Scientist: The target is an ATPase from Paenibacillus: MITSTTTLTMTRRFEFTAERVFDAWVNPEMMSKWLFNPEEKANFVENDFCVGGSYRIRDPKEGEAIGKYLEIDKPFKLVFTFQIPKYSETIDRITVLLEPIDGGCEMTFTQEIVVPHEQGWTTEDIEKAHREFRDGSEQGWNNMFDVLVKHLSNRNNPQK

The starting minibinder is: MSKRELYEEIRRRLREAGTPLARKVLAIVEELYDPESEDGLSLIEFRKFYAMVPEGGIGPDLSYYAFQSVSALRAGDPEEALRALDKAIELAQ

Here is the predicted structure of the unmutated complex.
């Protein structure tokens, strides 16, 4: 399988501490609510949160997202692999950086996207596919980050 | 225009185009339609979209506009969905 790599970088400011945002990335209770979960169904989350440990987020309808933690520097940095085996053999590397700022934190999200090639692709085809994978991935992540913000905003007892 | 009305209009235009590529796009639209969605395609659904591209591909330009149309449909954005659809149909000749 011939592949190439393109890099997606996103920056997002949150009105929550780096500690709260980091927890949302690694706490199974939070992961099940926002990470790869566009439906009201509870996702099943398994998370062995250590360097070399694995995570699995299973959507009964859509398959599962899996990966391994490569680097953990709580609450500032998380590096992990990302794969959706049902739909692709490729494995991406994701880096999350959280920098405290006045009033919250700034997240820098980087995904090294492995793009599989169709047979006979020209350089122009590859460049278009890179843009497409970056744009589609960015849209998906933005949608998930919006859900994350809703859940973090609701962490004050919903009854209030 | 409701999301249901938008979905039926997209299907109508793809059926009218009638080409083999337009039929492939129609199948993708039908598989990924979700009347309950509030946003475009998720990251997993984006990967599912590309897994549905038939062997031999449909080319990255057609893929791009088909993806944009389906994603806008799911978000309930008629103007963007139909704009992207028109470009996809042009490429699906």
């Amino acid at each position: 399988m011939i592949t190439s790599t393109t890099t997606l970088t996103m920056t997002r400011r949150f009105e929550f501490t780096a500690e709260r945002v980091f927890d949302a990335w690694v706490n199974p209770e939070m992961m099940s609510k926002w990470l790869f979960n566009p439906e009201e169904k509870a996702n099943f989350v398994e998370n062995d949160f250590c360097v070399g440990g694995s995570y699995r987020i299973r959507d009964p309808k859509e398959g599962e997202a899996i990966g391994k933690y490569l680097e953990i520097d709580k609450p500032f940095k998380l590096v992990f692999t990302f794969q959706i085996p049902k739909y692709s053999e490729t494995i991406d590397r994701i880096t999350v950086l959280l920098e405290p700022i006045d009033g919250g934190c700034e997240m820098t999200f980087t995904q090294e996207i492995v793009v599989p090639h169709e047979q006979g692709w020209t350089t122009e085809d590859i460049e278009k596919a890179h843009r497409e994978f970056r744009d589609g991935s960015e849209q998906g992540w933005n949608n998930m980050f919006d859900v994350l913000v809703k859940h973090l905003s609701n962490r004050n007892n919903p009854q209030k | 225009m409701s999301k249901r009305e938008l979905y039926e209009e997209i299907r109508r235009r793809l059926r009218e185009a009638g080409t083999p590529l337009a039929r492939k796009v129609l199948a993708i639209v039908e598989e990924l339609y979700d009347p309950e969605s509030e946003d475009g395609l998720s990251l997993i659904e984006f990967r599912k979209f590309y897994a549905m591209v038939p062997e031999g591909g449909i080319g990255p330009d057609l893929s791009y506009y088909a993806f944009q149309s389906v994603s806008a449909l799911r978000a309930g954005d008629p103007e963007e969905a139909l704009r992207a659809l028109d470009k996809a149909i042009e490429l699906a000749q």

Colleague: All structures and binding outcomes here are computed, not measured.

Scientist: Assume F46N is introduced into the binder. Is binding predicted to drop?

Colleague: Yes, it's predicted to drop sharply. F46, on helix 3, rests against target F133 and G136, and the mutant has no reliable pose. A small polar amide probably cannot replace that aromatic packing. The start remains the reference.

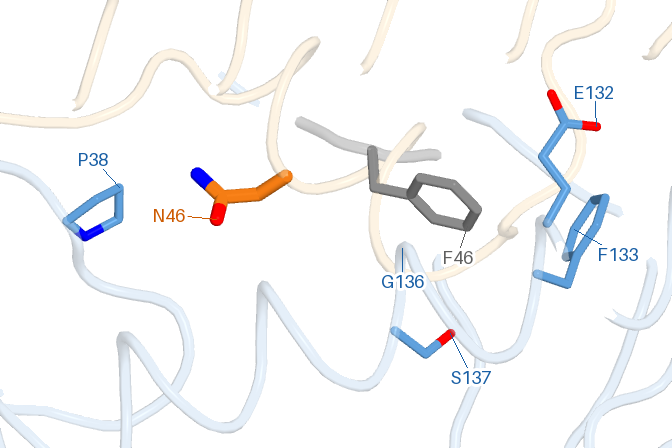
F46N laid onto the earlier pose, with the old side chain gray, the new one orange and target residues, including F133 and G136, blue. In every panel, a dashed line is a polar contact in that particular model; some don't hold up in repeat predictions, and the text doesn't count them.

Scientist: Explain what L43Y does to binding.

Colleague: It greatly enhances predicted binding, and this mutant becomes the reference. Leucine, on helix 3, sits among target F36, F82, S137, W141 and M144. Tyrosine trades F36 and M144 for I84 and G140, hydrogen-bonds to target Q111 and makes a backbone hydrogen bond with G140. A ring tipped with a hydroxyl seems to suit this greasy pocket with its polar partner.

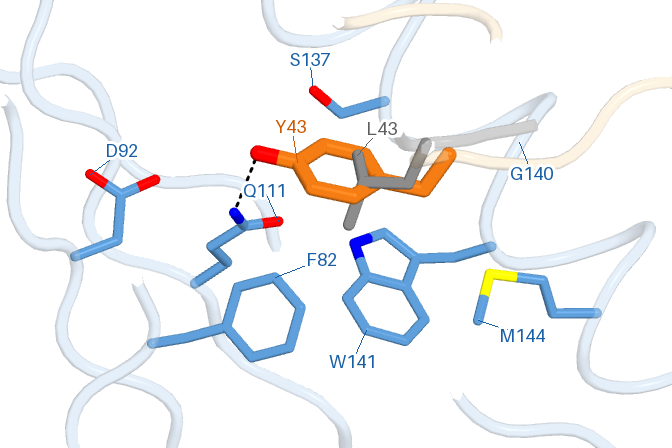
L43Y among target F82, Q111, G140 and W141.

Scientist: Is Y43S likely to be harmful?

Colleague: Yes, it's predicted to be very harmful. No dependable pose remains. Serine keeps a hydroxyl but is presumably too short to fill the pocket or reach target Q111.

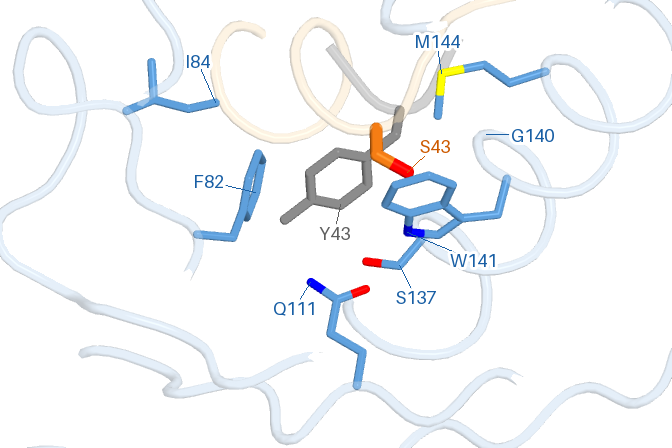
Y43S among target F82, I84, Q111 and W141.

Scientist: Would A51L bind any differently from the reference?

Colleague: Yes, far more weakly in the prediction. A51, on helix 3, lies against target Y87, and the mutant finds no convincing placement. There may be room only for a small side chain.

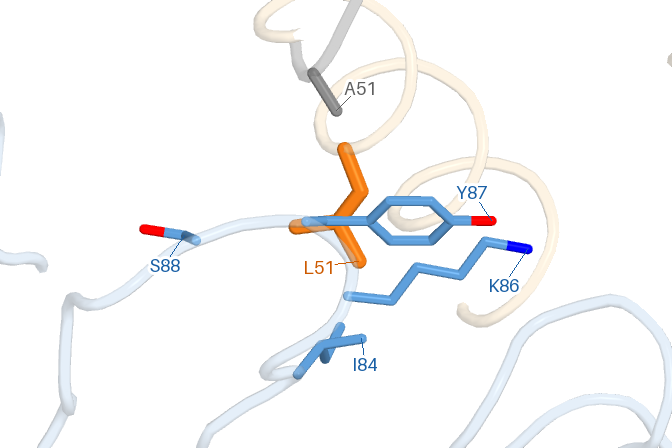
A51L laid onto the earlier pose, near target Y87 and S88.

Scientist: Suppose we take L41T. Does predicted binding fall?

Colleague: Yes, it's predicted to fall steeply. The backbone of loop residue L41 hydrogen-bonds to target N143, but with threonine the pose is uncertain. Branching so near the backbone might disturb the loop's shape.

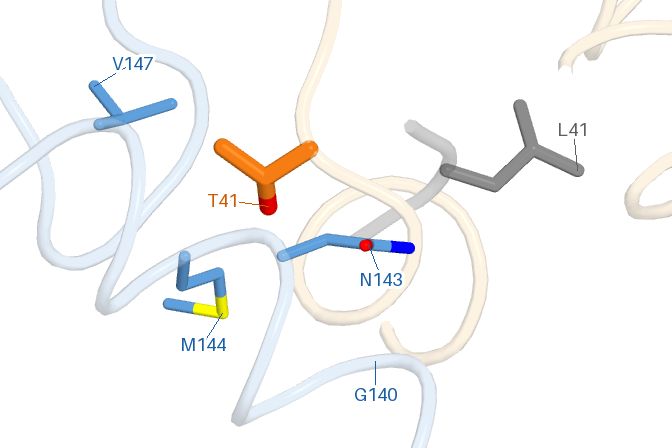
L41T laid onto the earlier pose, near target N143 and M144.

Scientist: What does L41F do?

Colleague: It severely impairs modelled binding, again with no trustworthy pose. Being hydrophobic is apparently not enough, so leucine's particular shape may matter. Its backbone contact alone explains neither result.

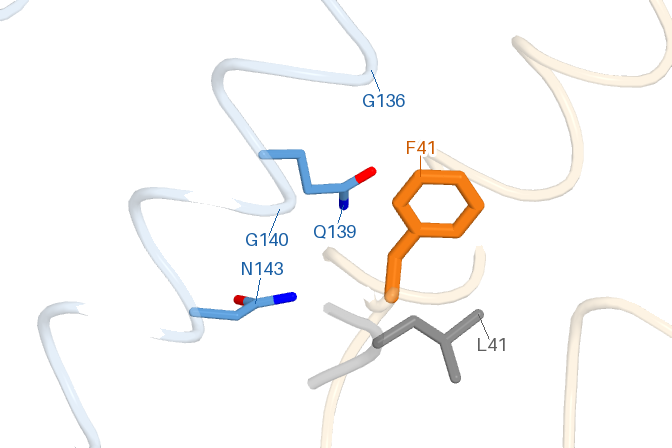
L41F beside target Q139, G140 and N143.

Scientist: Is D39K likely to hurt binding?

Colleague: Yes, the predicted harm is large. Loop residue D39 touches target V147 and forms a salt bridge with K150. Lysine loses both and only grazes target N143, and binder L41 loses its backbone hydrogen bond. Reversing the charge probably turns attraction to K150 into repulsion.

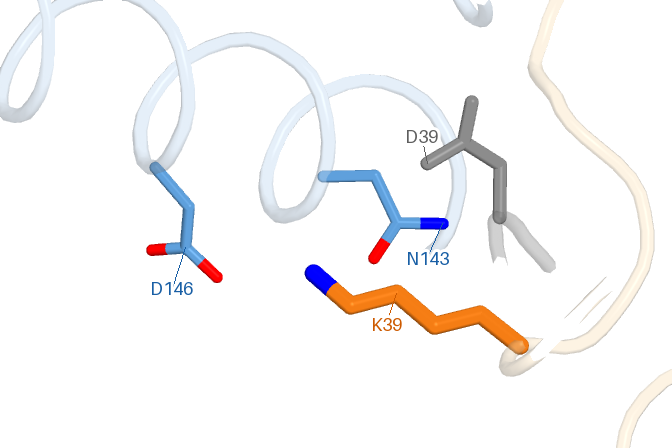
D39K near target N143 and D146, with the old binder laid onto the new pose.

Scientist: Would P54R change how the binder holds the target?

Colleague: Yes, it's predicted to bind more strongly, and it joins L43Y in the reference. Proline, on helix 3, has no lasting target contact, whereas arginine meets target P116 and forms a salt bridge with E118. The pose also shifts: binder L41 gains a backbone hydrogen bond to target Q139, while binder D39 leaves target V147 and K150. The new charge pair plausibly contributes, though the shift may too.

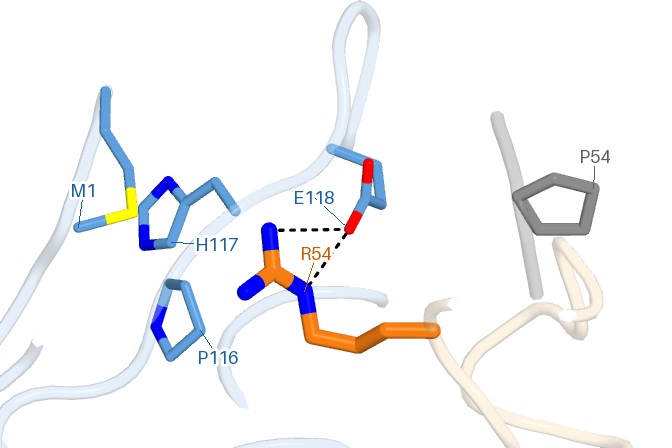
P54R near target P116 and E118, with the old binder laid onto the new pose.

Scientist: Assume K48Y is introduced. Is binding expected to drop?

Colleague: Yes, a large drop is expected. K48, on helix 3, lies along target Y87, and the mutant has no settled pose. A rigid ring may fit poorly where a flexible chain does well.

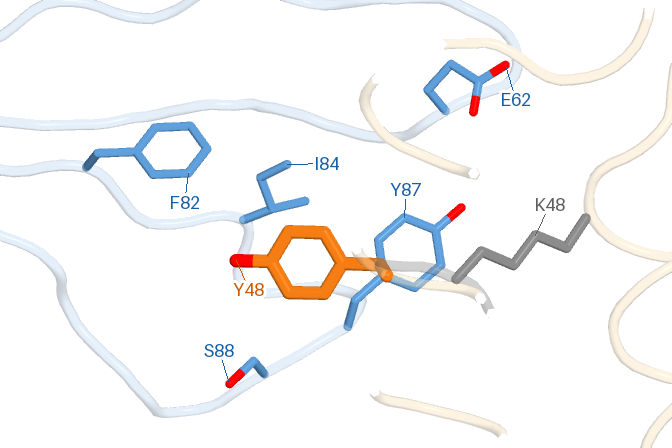
K48Y near target E62 and Y87.

Scientist: Explain what D39K does in the current reference.

Colleague: It leaves predicted binding about unchanged, and isn't kept. Aspartate now only brushes target N143, and lysine rests against it. The salt bridge to target K150 is already gone, which probably explains why the same edit now costs so little.

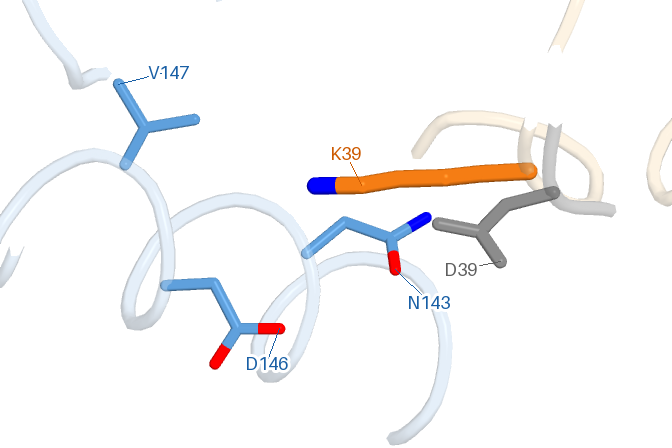
D39K beside target N143, D146 and V147.

Scientist: Is I44Y likely to be harmful?

Colleague: Yes, very harmful by prediction. I44, on helix 3, contacts target F36, E62 and I84. Tyrosine keeps those, reaches target D59 and hydrogen-bonds to the backbone of A65. These contacts don't explain the loss, though crowding or burial of acidic groups could be costly.

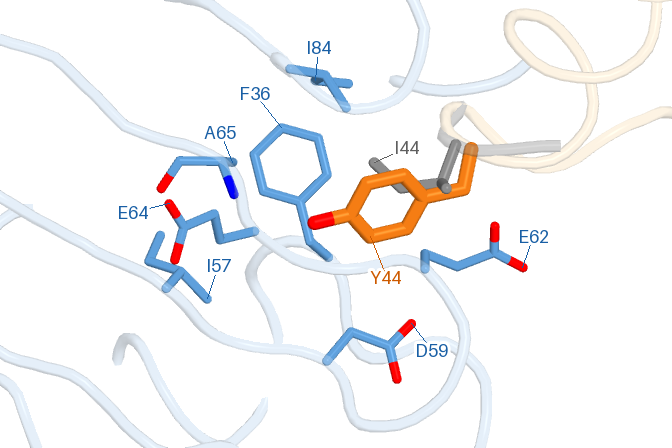
I44Y among target F36, D59, E62, A65 and I84.

Scientist: Would K48M bind any differently from the reference?

Colleague: Yes, it's computed to bind much more weakly. Lysine's contact with target Y87 gives way to an uncertain pose. Methionine is also long and flexible, so rigidity alone can't account for both edits here. Each removes a positive charge, which may matter even though K48 shows no salt bridge to the target.

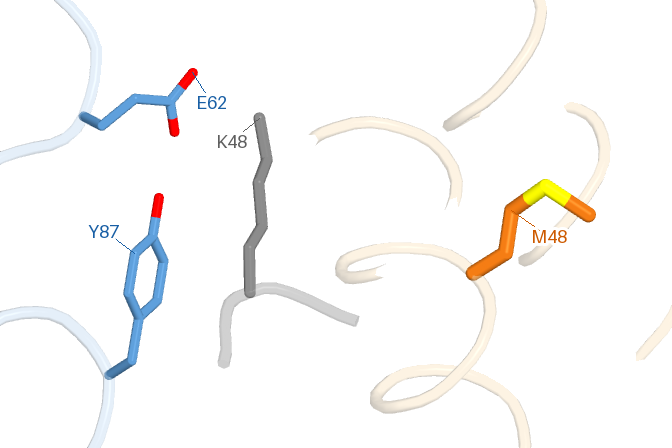
K48M laid onto the earlier pose, near target E62 and Y87.

Scientist: With S63Y, is binding predicted to fall?

Colleague: Yes, it's predicted to fall a long way. S63, on helix 4, hydrogen-bonds to target E132. Tyrosine instead presses against target A129 and E132, while binder Y43 loses touch with target G140 and M144. The extra bulk seems to cost a hydrogen bond and unsettle the pocket.

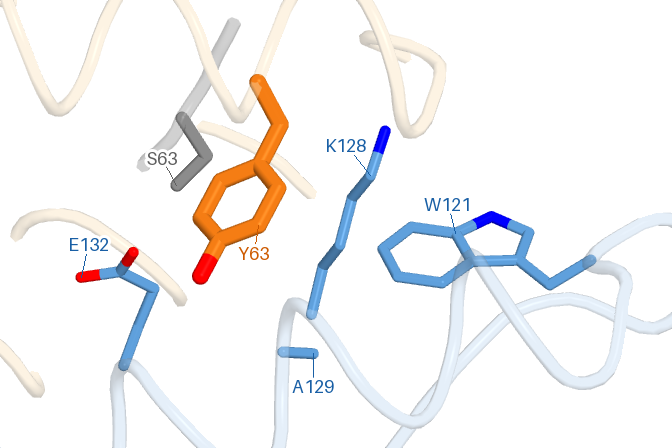
S63Y beside target A129 and E132.

Scientist: What does G59R do to binding?

Colleague: It enhances predicted binding and is carried into the reference. This loop glycine has no persistent target contact, while arginine forms a salt bridge with target D125. Binder P60 gains contact with target A129, although binder D61 loses its salt bridge to target K128. As at position 54, a long positive side chain appears to profit from a nearby acid.

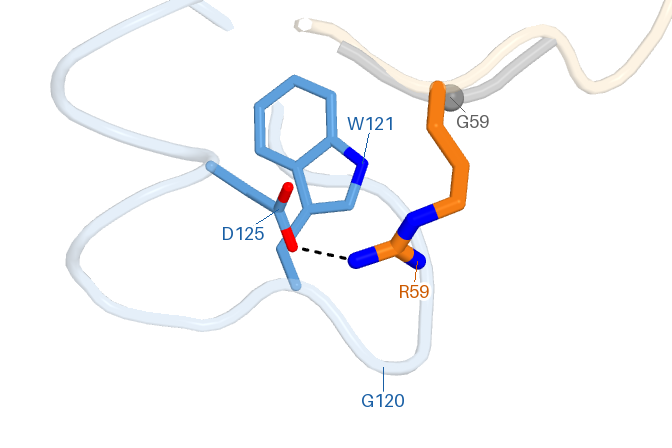
G59R near target W121 and D125.

Scientist: Is S71L likely to damage binding?

Colleague: Yes, the predicted damage is severe. Serine and leucine both just skim target Q139 from helix 4, so the local contact doesn't explain it. Binder Y64 loses its hydrogen bond to target R131 and its packing against R131 and E132, suggesting an indirect effect on how the helix sits.

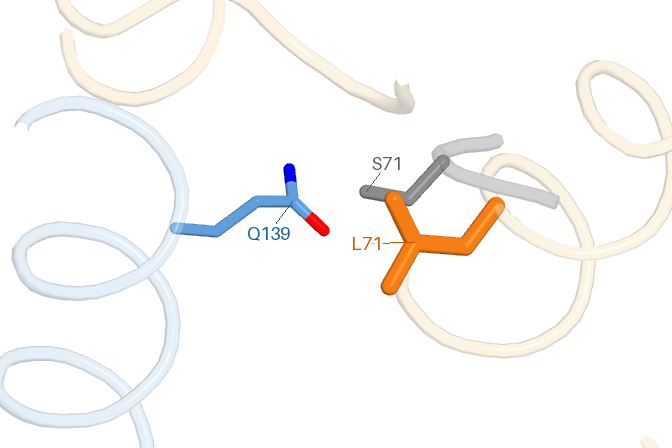
S71L beside target Q139.

Scientist: Would S42K make any difference to binding?

Colleague: Yes, modelled binding is far weaker. Loop residue S42 sits against target P38, and the mutant lacks a credible pose. A long, charged side chain may not fit there.

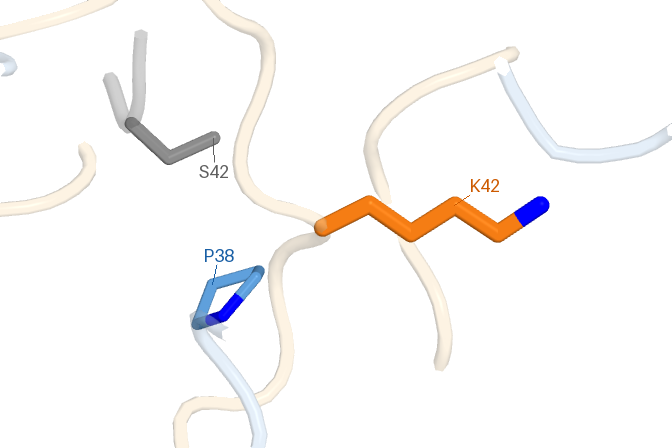
S42K laid onto the earlier pose, beside target P38.

Scientist: Assume R54D is introduced. Is binding predicted to drop?

Colleague: Yes, it's predicted to drop, so R54 stays. Arginine's packing against target P116 and salt bridge with E118 dwindle to glancing contacts, and binder Y64 loses its hydrogen bond to target R131. Aspartate is short and shares E118's charge, so the result supports a role for that salt bridge.

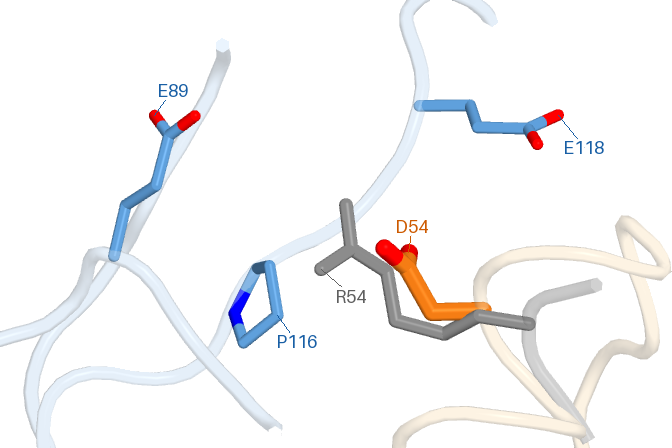
R54D near target P116 and E118.

Scientist: Which design is best overall?

Colleague: The one with L43Y, P54R and G59R. It is predicted to bind far better than the start, with a confidently modelled interface. Its sequence is: MSKRELYEEIRRRLREAGTPLARKVLAIVEELYDPESEDGLSYIEFRKFYAMVREGGIRPDLSYYAFQSVSALRAGDPEEALRALDKAIELAQ

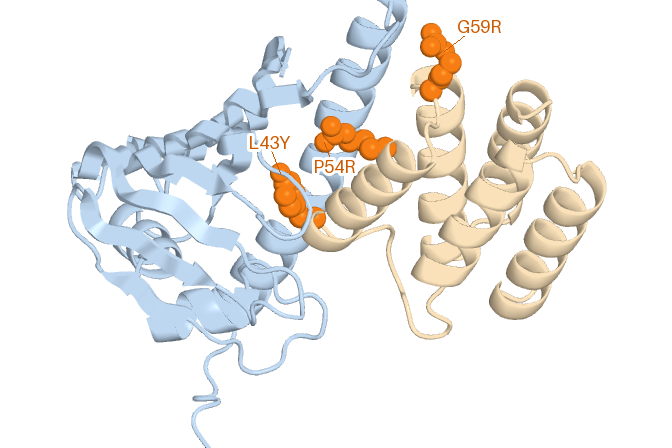
The final complex, with the target pale blue, the binder pale orange and the side chains from L43Y, P54R and G59R as orange spheres.

Scientist: So what does this target want from a binder?

Colleague: The predictions favor a largely hydrophobic core on helix 3. Tyrosine at 43 fills the pocket around target F82 and W141 and bonds to Q111. Isoleucine at 44 meets target F36 and I84, and phenylalanine at 46 covers target F133 and G136. Lysine at 48 and a small alanine at 51 lie against target Y87.

Around that core, they favor arginines at 54 and 59, facing target E118 and D125. On helix 4, a small serine at 63 bonds to target E132, and tyrosine at 64 bonds to target R131 and D135.

They disfavor small polar replacements at binder positions 43 and 46, added bulk at 42, 44, 51, 63 and 71, threonine or phenylalanine for L41, uncharged replacements for K48, and an acid at 54. Binder D39 appears to matter mainly when the pose pairs it with target K150.